Client: The target is a DUF6922 domain-containing protein from Bacteroidota.

Target sequence: MARDQIKSNSIHISDLSKHLFWDVDSTSIDFEKNKRLIIHRVMDYGLFIDWKILIKLYGIEEIAKIAIQIIDLDKRSASLISLLSGIPKDQFKCYTTPPLMPQHWSF

Starting nanobody, numbered sequentially along the chain: QVQLQESGGGLVQAGGSLRLSCAASGSSSSFDGMGWYRQAPGKQREFVAISLDDIPLYAGSVKGRFTISRDNAKNTVYLQMNSLEPEDTAVYYCNVFDGFTGYWGQGTQVTVSA

The two are predicted to dock like this:
Amino acid sequence: MARDQIKSNSIHISDLSKHLFWDVDSTSIDFEKNKRLIIHRVMDYGLFIDWKILIKLYGIEEIAKIAIQIIDLDKRSASLISLLSGIPKDQFKCYTTPPLMPQHWSF
Amino acid sequence: QVQLQESGGGLVQAGGSLRLSCAASGSSSSFDGMGWYRQAPGKQREFVAISLDDIPLYAGSVKGRFTISRDNAKNTVYLQMNSLEPEDTAVYYCNVFDGFTGYWGQGTQVTVSA
Repeated sequence: MARDQIKSNSIHISDLSKHLFWDVDSTSIDFEKNKRLIIHRVMDYGLFIDWKILIKLYGIEEIAKIAIQIIDLDKRSASLISLLSGIPKDQFKCYTTPPLMPQHWSF
Repeated sequence: QVQLQESGGGLVQAGGSLRLSCAASGSSSSFDGMGWYRQAPGKQREFVAISLDDIPLYAGSVKGRFTISRDNAKNTVYLQMNSLEPEDTAVYYCNVFDGFTGYWGQGTQVTVSA
């Protein structure tokens, strides 16, 4: 329910896998300000332990709310979030937005 | 190939309890998630509960009444359903997944009479 609630044993950015933040100083990452970035990176590149941390931190409802808006979200991750949240796949933009280029091409 | 054996469904009066079980066979590794979905007549299949490794997640309508647990040594997930209501009547489906590959059970009927 409360999105900004912090547990007594605070989750730290160093608890997440280091490979997720290859292009930034991880000590500058804020869980509330950078929520969309963190969610997107864990969904695309995270290990299952990173998924568990994210669910403890934000809850599946908040993760799903953000994930449905991400056009280039990895579809396998979107399918898992759909399963866990109960939100149908057809509400996810990564499934409903026609690609401008073939999916195997980089932008 | 992975096969799922569900059990524990049946007929129960409102306020009663049932315990569902789902045993997965055909895989030597544990699953990332094991859980339960349900489908009432004329409705879409809906989420009930899932155990992500050791993290339980529940639909709001069952929170506090249902308890999910799993035995990884047996690749088995359980759903303890207490304080059952007629609105809990549905076919309950086991779901298990490893990474992005998921499997569904055949379903077990739960009927809660008023």

Consultant: All the structures and binding outcomes here are computational estimates, and none has been measured.

Client: Should I expect F97->I with F100->E, both in the binder's CDR3, to leave binding intact or change it?

Consultant: Change it for the worse, according to the prediction. Two aromatic rings give way to a smaller branched side chain and an acid. Neither this variant nor the starting design settles into a reliable pose, so I cannot point to a lost contact.

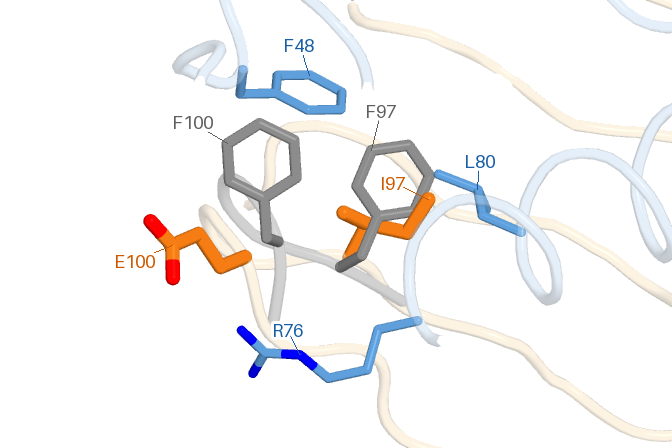
F97->I and F100->E near target F48, R76 and L80, with the old binder laid onto the new pose, old side chains in gray, new ones in orange and target residues in blue. Here and below, any dashes link polar atoms that lie close in one sampled model; the text counts only contacts that most of the models share.

Client: Does I50->P, in CDR2, push affinity up or down?

Consultant: Down, in the model. Proline restricts the backbone and removes a hydrogen-bond donor, but the binder's placement is too uncertain to say whether either matters.

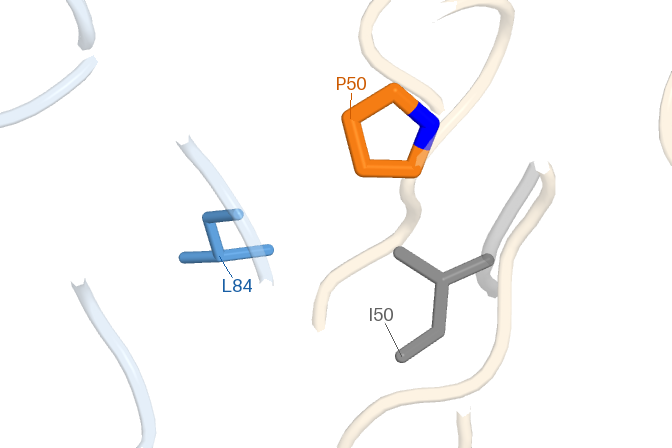
I50->P, shown with target L84.

Client: What does L52->F with D54->Y do to affinity?

Consultant: The pair is predicted to reduce it. CDR2 gains two rings and loses a negative charge. With no dependable pose and both replacements made together, I cannot blame either one.

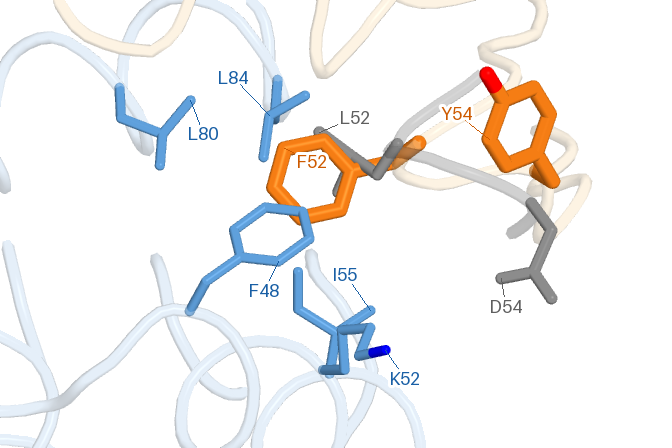
L52->F and D54->Y, shown with target F48, K52, I55, L80 and L84.

Client: My colleague thinks D32->N binds more poorly than the best design so far. Is that true?

Consultant: The prediction agrees with your colleague. Asparagine keeps roughly the shape of this CDR1 aspartate while removing its charge. The docking remains unresolved, so contacts offer no explanation.

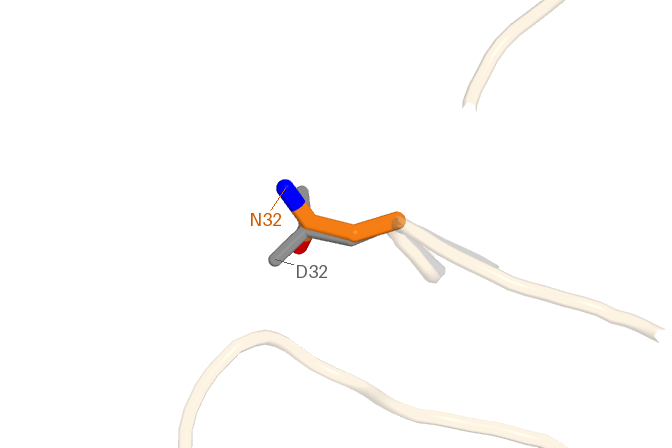
D32->N, with the old binder laid onto the new pose and no target residue close enough to draw.

Client: Does I55->L with F100->M make the binder stick better?

Consultant: No, predicted binding stays roughly where it was. Both positions, one in CDR2 and one in CDR3, remain hydrophobic, which may make these mild changes. There is still no trustworthy pose, and we keep the starting design.

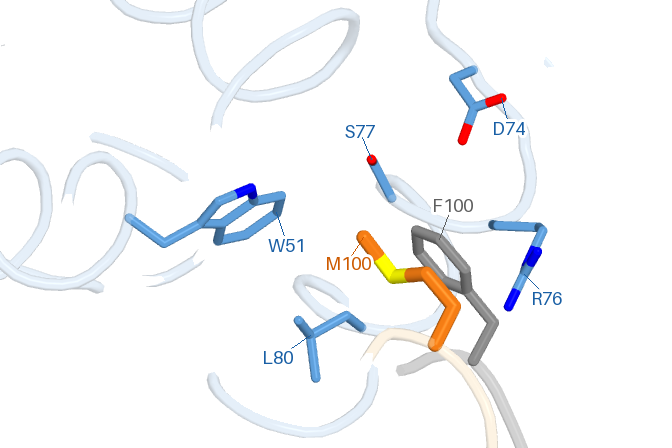
F100->M, shown with target W51, D74, R76, S77 and L80.

Client: Give me a call on D32->S: keep, cut or indifferent?

Consultant: Cut, since computed binding worsens. Both serine and asparagine now fare worse than aspartate here. That could reflect a use for the negative charge, though no reliable contact supports the idea.

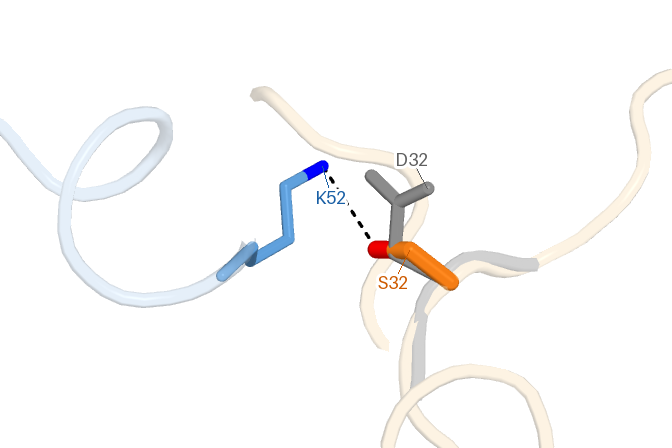
D32->S near target K52, with the old binder laid onto the new pose.

Client: Would D53->L leave binding as it is, or change it?

Consultant: It is expected to change it for the worse. A CDR2 acid becomes a greasy side chain, which generally pays off only if it can be buried. The model does not place the binder well enough to judge that.

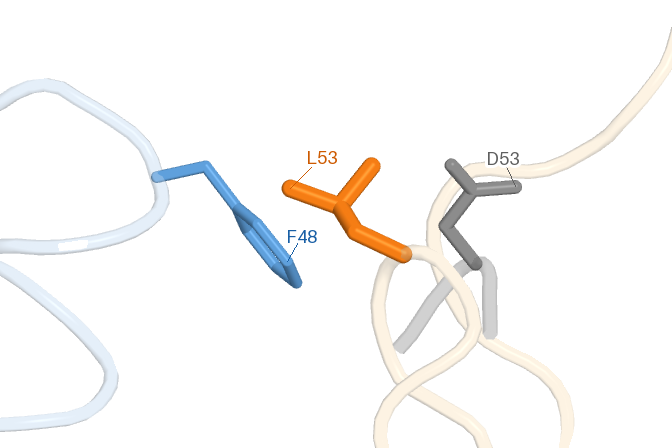
D53->L near target F48, with the old binder laid onto the new pose.

Client: Which way does L52->F with D53->E push affinity?

Consultant: Down, by the prediction. Binder position 52 gains a ring, while 53 keeps its charge on a longer side chain. The pose is again uncertain, and the two effects cannot be separated.

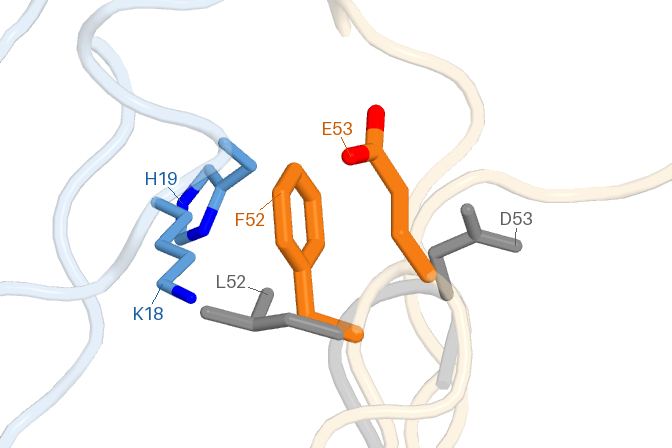
L52->F and D53->E near target K18 and H19, with the old binder laid onto the new pose.

Client: What does L52->W do to affinity for the target?

Consultant: It reduces the computed affinity. Tryptophan offers CDR2 much more surface than leucine and needs more room, but without a settled binding site the cause stays open.

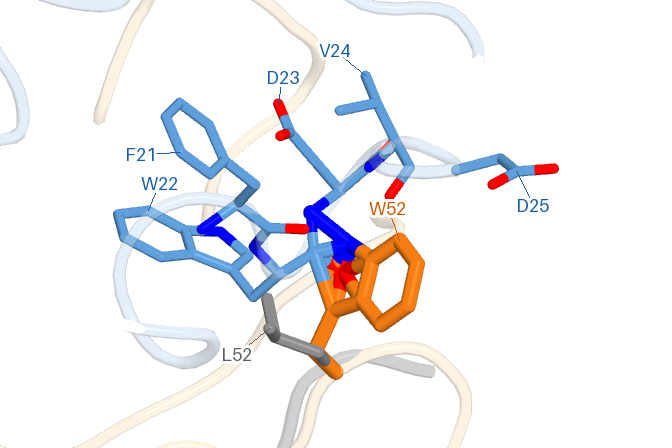
L52->W near target F21, W22, D23, V24 and D25, with the old binder laid onto the new pose.

Client: Is my colleague right that D54->N binds more poorly than the best design so far?

Consultant: Yes, as modelled. This removes a CDR2 charge with little change in size, so the acid may be useful. Neither version docks convincingly enough to show a partner for it.

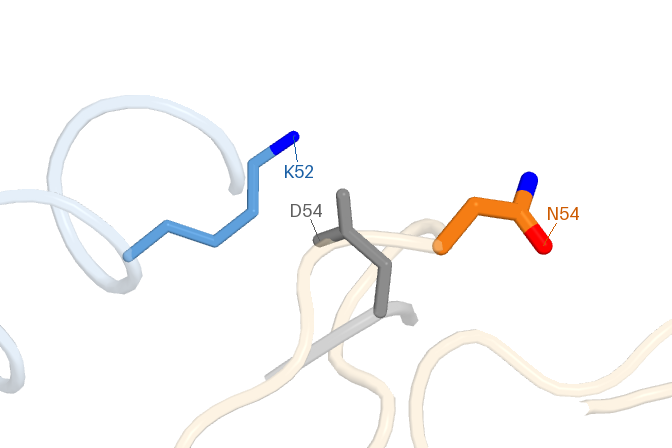
D54->N, shown with target K52.

Client: Does D32->N with F100->L help the binder stick?

Consultant: No, it makes predicted binding worse. D32->N was already unfavorable alone, and trading the CDR3 ring for leucine does not rescue it. No credible interface emerges to tell us more.

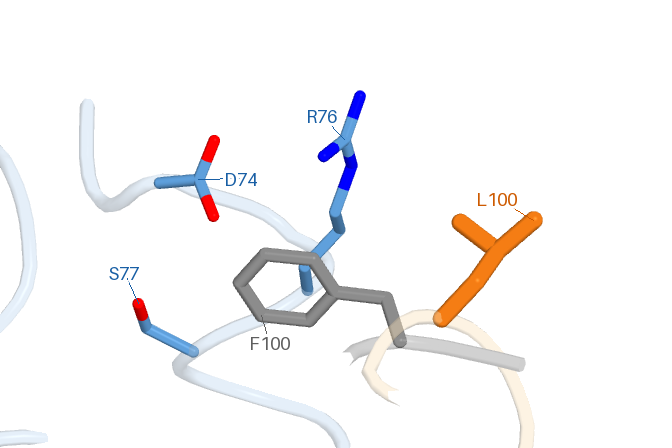
F100->L, shown with target D74, R76 and S77.

Client: Keep, cut or indifferent on F97->V with F100->I?

Consultant: Cut, as modelled binding weakens. Both CDR3 positions stay hydrophobic but become smaller and branched. As in the first step, removing both rings goes badly, although the uncertain pose cannot say why.

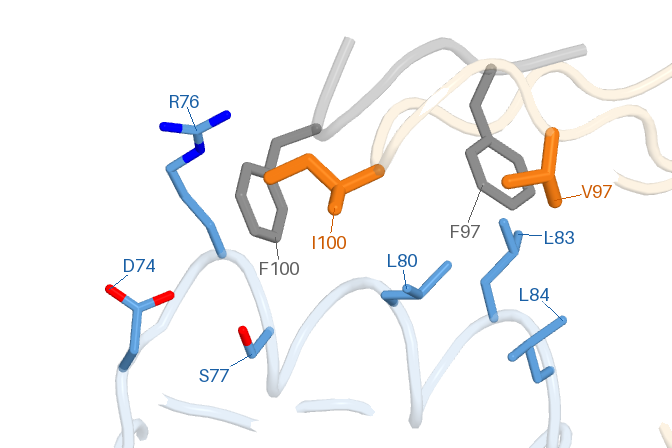
F97->V and F100->I, shown with target D74, R76, S77, L80, L83 and L84.

Client: Should I expect L52->Y with F97->L to preserve binding or alter it?

Consultant: Alter it for the worse, the prediction says. CDR2 gains a ring and CDR3 loses one, with no firm pose to interpret. All three variants lacking binder F97 have lost ground, but each carries a second replacement. The starting design remains the best design so far.

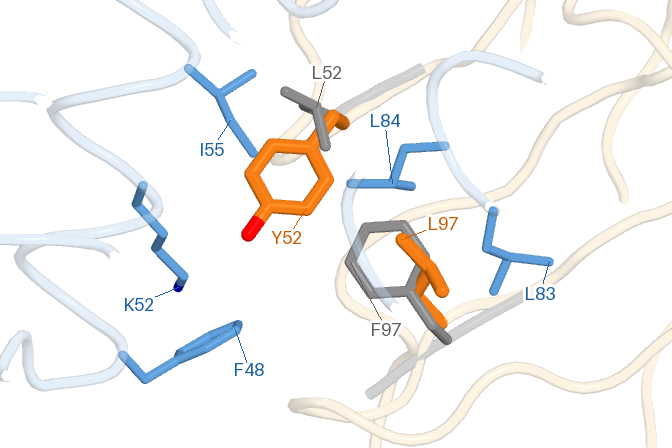
L52->Y and F97->L near target F48, K52, I55, L83 and L84, with the old binder laid onto the new pose.

Client: Does D98->R send affinity up or down?

Consultant: Up, in the prediction, and this becomes the best design so far. The replacement turns a negative CDR3 charge positive, and the binder now adopts a pose that can be interpreted. Yet R98 has no consistent contact with the target, so contacts do not explain the gain. It may act indirectly, through the loop's shape or the binder's overall charge.

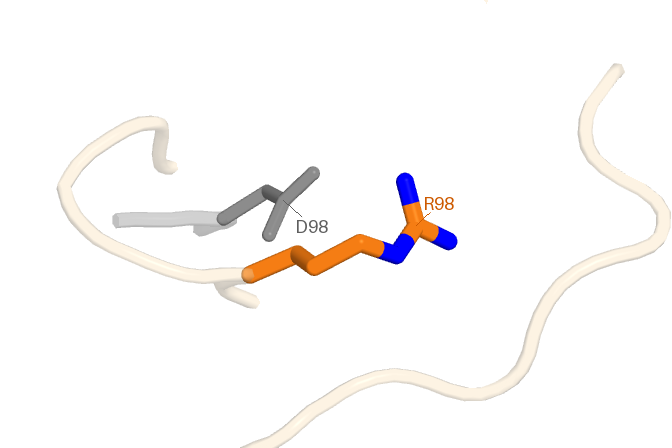
D98->R, with no target residue close enough to draw.

Client: With R98 in place, what does F100->Y do to affinity?

Consultant: It leaves predicted affinity about the same. Binder F100 rests against target R76, S77 and L80. Tyrosine keeps the R76 contact and forms a hydrogen bond to S77, but no longer packs against L80. A polar gain plausibly offsets a hydrophobic loss, and F100 stays.

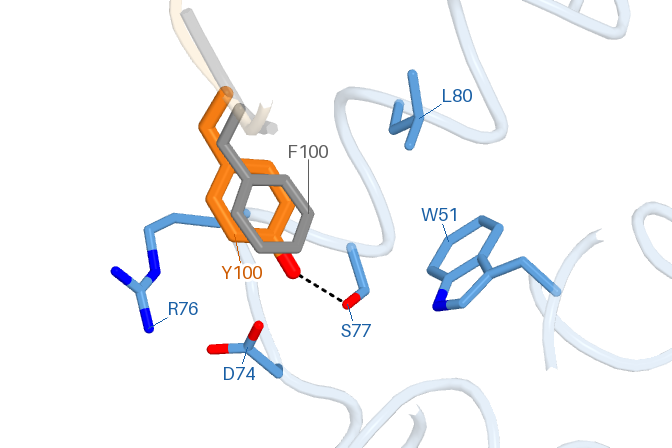
F100->Y, shown with target W51, D74, R76, S77 and L80.

Client: My colleague believes L57->M binds more poorly than the best design so far. Is that so?

Consultant: No, computed binding is comparable. In CDR2, L57 only grazes target I55, whereas the longer, flexible methionine packs against it. Binder D53 also comes to rest on target K52. These extra contacts apparently add little, so we keep leucine.

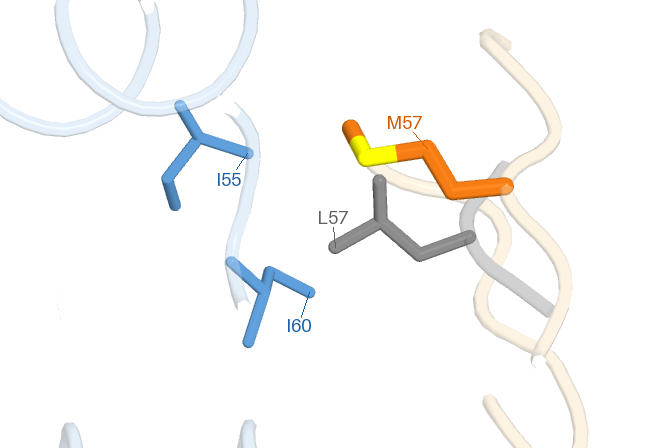
L57->M, shown with target I55 and I60.

Client: Does L52->F, added to the R98 design, make the binder stick better?

Consultant: Yes, it improves predicted binding and gives us a new best design so far. Leucine makes only glancing contact with target F48, I55 and L84. Phenylalanine packs against all three and reaches W51 too. Elsewhere, binder F47 gains contact with target G86, and binder I50 with target L83.

The likely reason is that a broad, flat ring covers this aromatic and aliphatic patch on the target's helices more fully. The earlier setbacks with rings here, phenylalanine included, all came without R98 or a settled pose, and most involved a second replacement. The benefit therefore seems to depend on the rest of the binder.

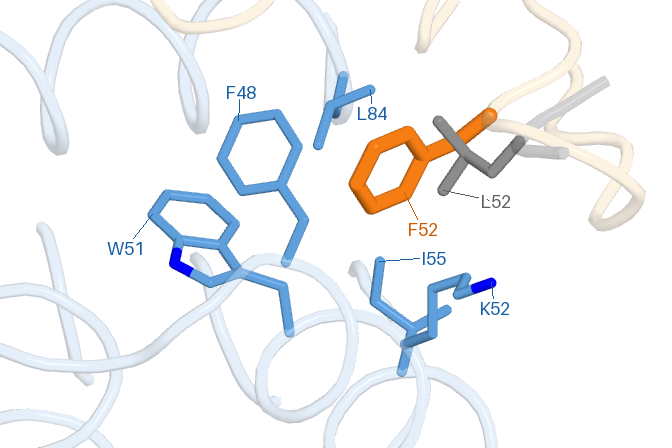
L52->F, shown with target F48, W51, K52, I55 and L84.

Client: What is your call on I50->P with G99->Q: keep, cut or indifferent?

Consultant: Keep, because predicted binding improves by a large margin, making this the best design so far. The direct changes are modest. Binder I50 packs against target L83 and L84, and proline retains only L84. In CDR3, G99 brushes target F48, and glutamine brushes both F48 and L80.

More happens at the neighboring rings: binder F97 and F100 both gain packing against target F48, and F100 also reaches W51. Adding proline and removing glycine both limit backbone freedom, so the pair may seat the loops better on the hydrophobic patch. Neither can take the credit alone. I50->P was unfavorable by itself in the starting design, and the difference could come from Q99, R98 or F52.

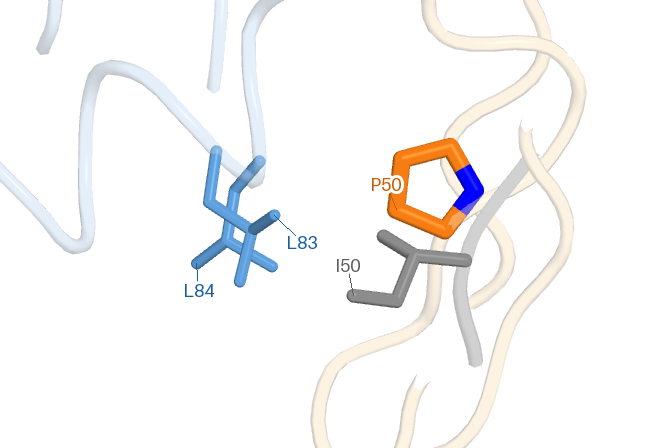
I50->P, shown with target L83 and L84.

Client: Should I expect D54->N with F100->N to leave binding intact, or change it?

Consultant: Change it greatly for the worse, as predicted. Binder D54 forms a salt bridge with target K52, while neutral N54 holds no lasting contact. Binder F100 lies against target F48, W51, R76 and L80, and the small, polar N100 keeps only R76. Binder I55 also loses its packing on target K52 and I55, and binder F97 comes away from target F48. A new contact between binder D53 and target F48 does not make up for this.

Losing a charge pair and losing hydrophobic cover could both contribute. D54->N alone was unfavorable in the starting design, but that does not divide the blame here. We carry neither replacement forward.

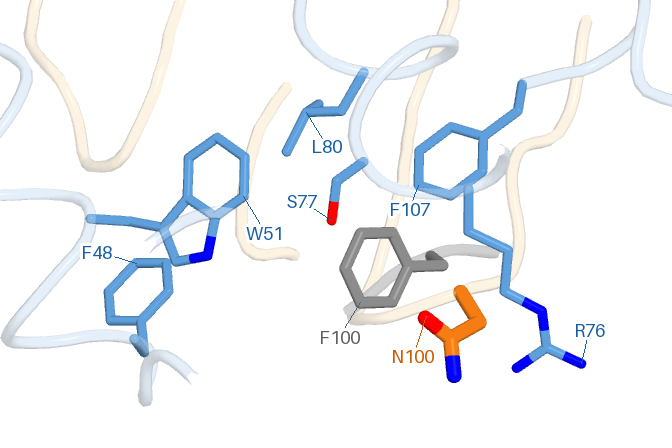
F100->N, shown with target F48, W51, R76, S77, L80 and F107.

Client: Which design comes out best overall?

Consultant: The one carrying I50->P, L52->F, D98->R and G99->Q. It is predicted to bind far better than the starting design, with moderate confidence in the modelled interface.

Final sequence: QVQLQESGGGLVQAGGSLRLSCAASGSSSSFDGMGWYRQAPGKQREFVAPSFDDIPLYAGSVKGRFTISRDNAKNTVYLQMNSLEPEDTAVYYCNVFRQFTGYWGQGTQVTVSA

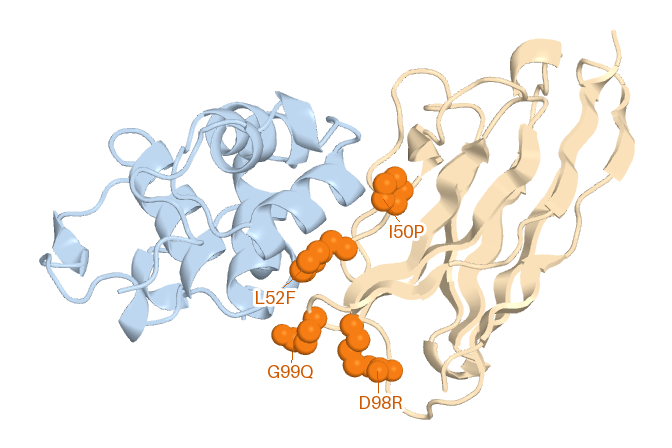
The whole final complex, with the target in pale blue, the binder in pale orange and side chains that differ from the start as orange spheres.

Client: What does this target want from a binder?

Consultant: The predictions favor broad hydrophobic cover of a mostly helical patch around target F48, W51, I55, L80, L83 and L84. Three binder phenylalanines supply much of it, and all meet target F48. Binder F52 also covers W51, K52, I55 and L84; F97 covers L80, L83 and L84; and F100 covers W51, R76 and L80. The clearest evidence for a ring is at binder position 52. Position 100 tolerates tyrosine, and in the starting design it also tolerated methionine alongside I55->L.

Beside that patch, the predictions favor acids at binder positions 53 and 54, both of which form salt bridges with target K52. Binder I55 and L57 add aliphatic packing, the first on target K52, I55 and K56 and the second on I60 and L84, while binder D32 rests on target F48. The framework contributes too: Y37 hydrogen-bonds to the backbone of target L83 and packs against that residue, as do W104 and CDR3's N95, while F47 lies on target S85 and G86.

The predictions also favor arginine at binder position 98 and the P50 and Q99 pair, possibly for how they arrange the loops. They argue against neutralizing D32, D53 or D54, removing both CDR3 rings, and above all giving up the D54 charge and the F100 ring together. Warnings drawn from designs without a settled pose are the least secure, since L52->F and I50->P both appear in early setbacks and in the final design.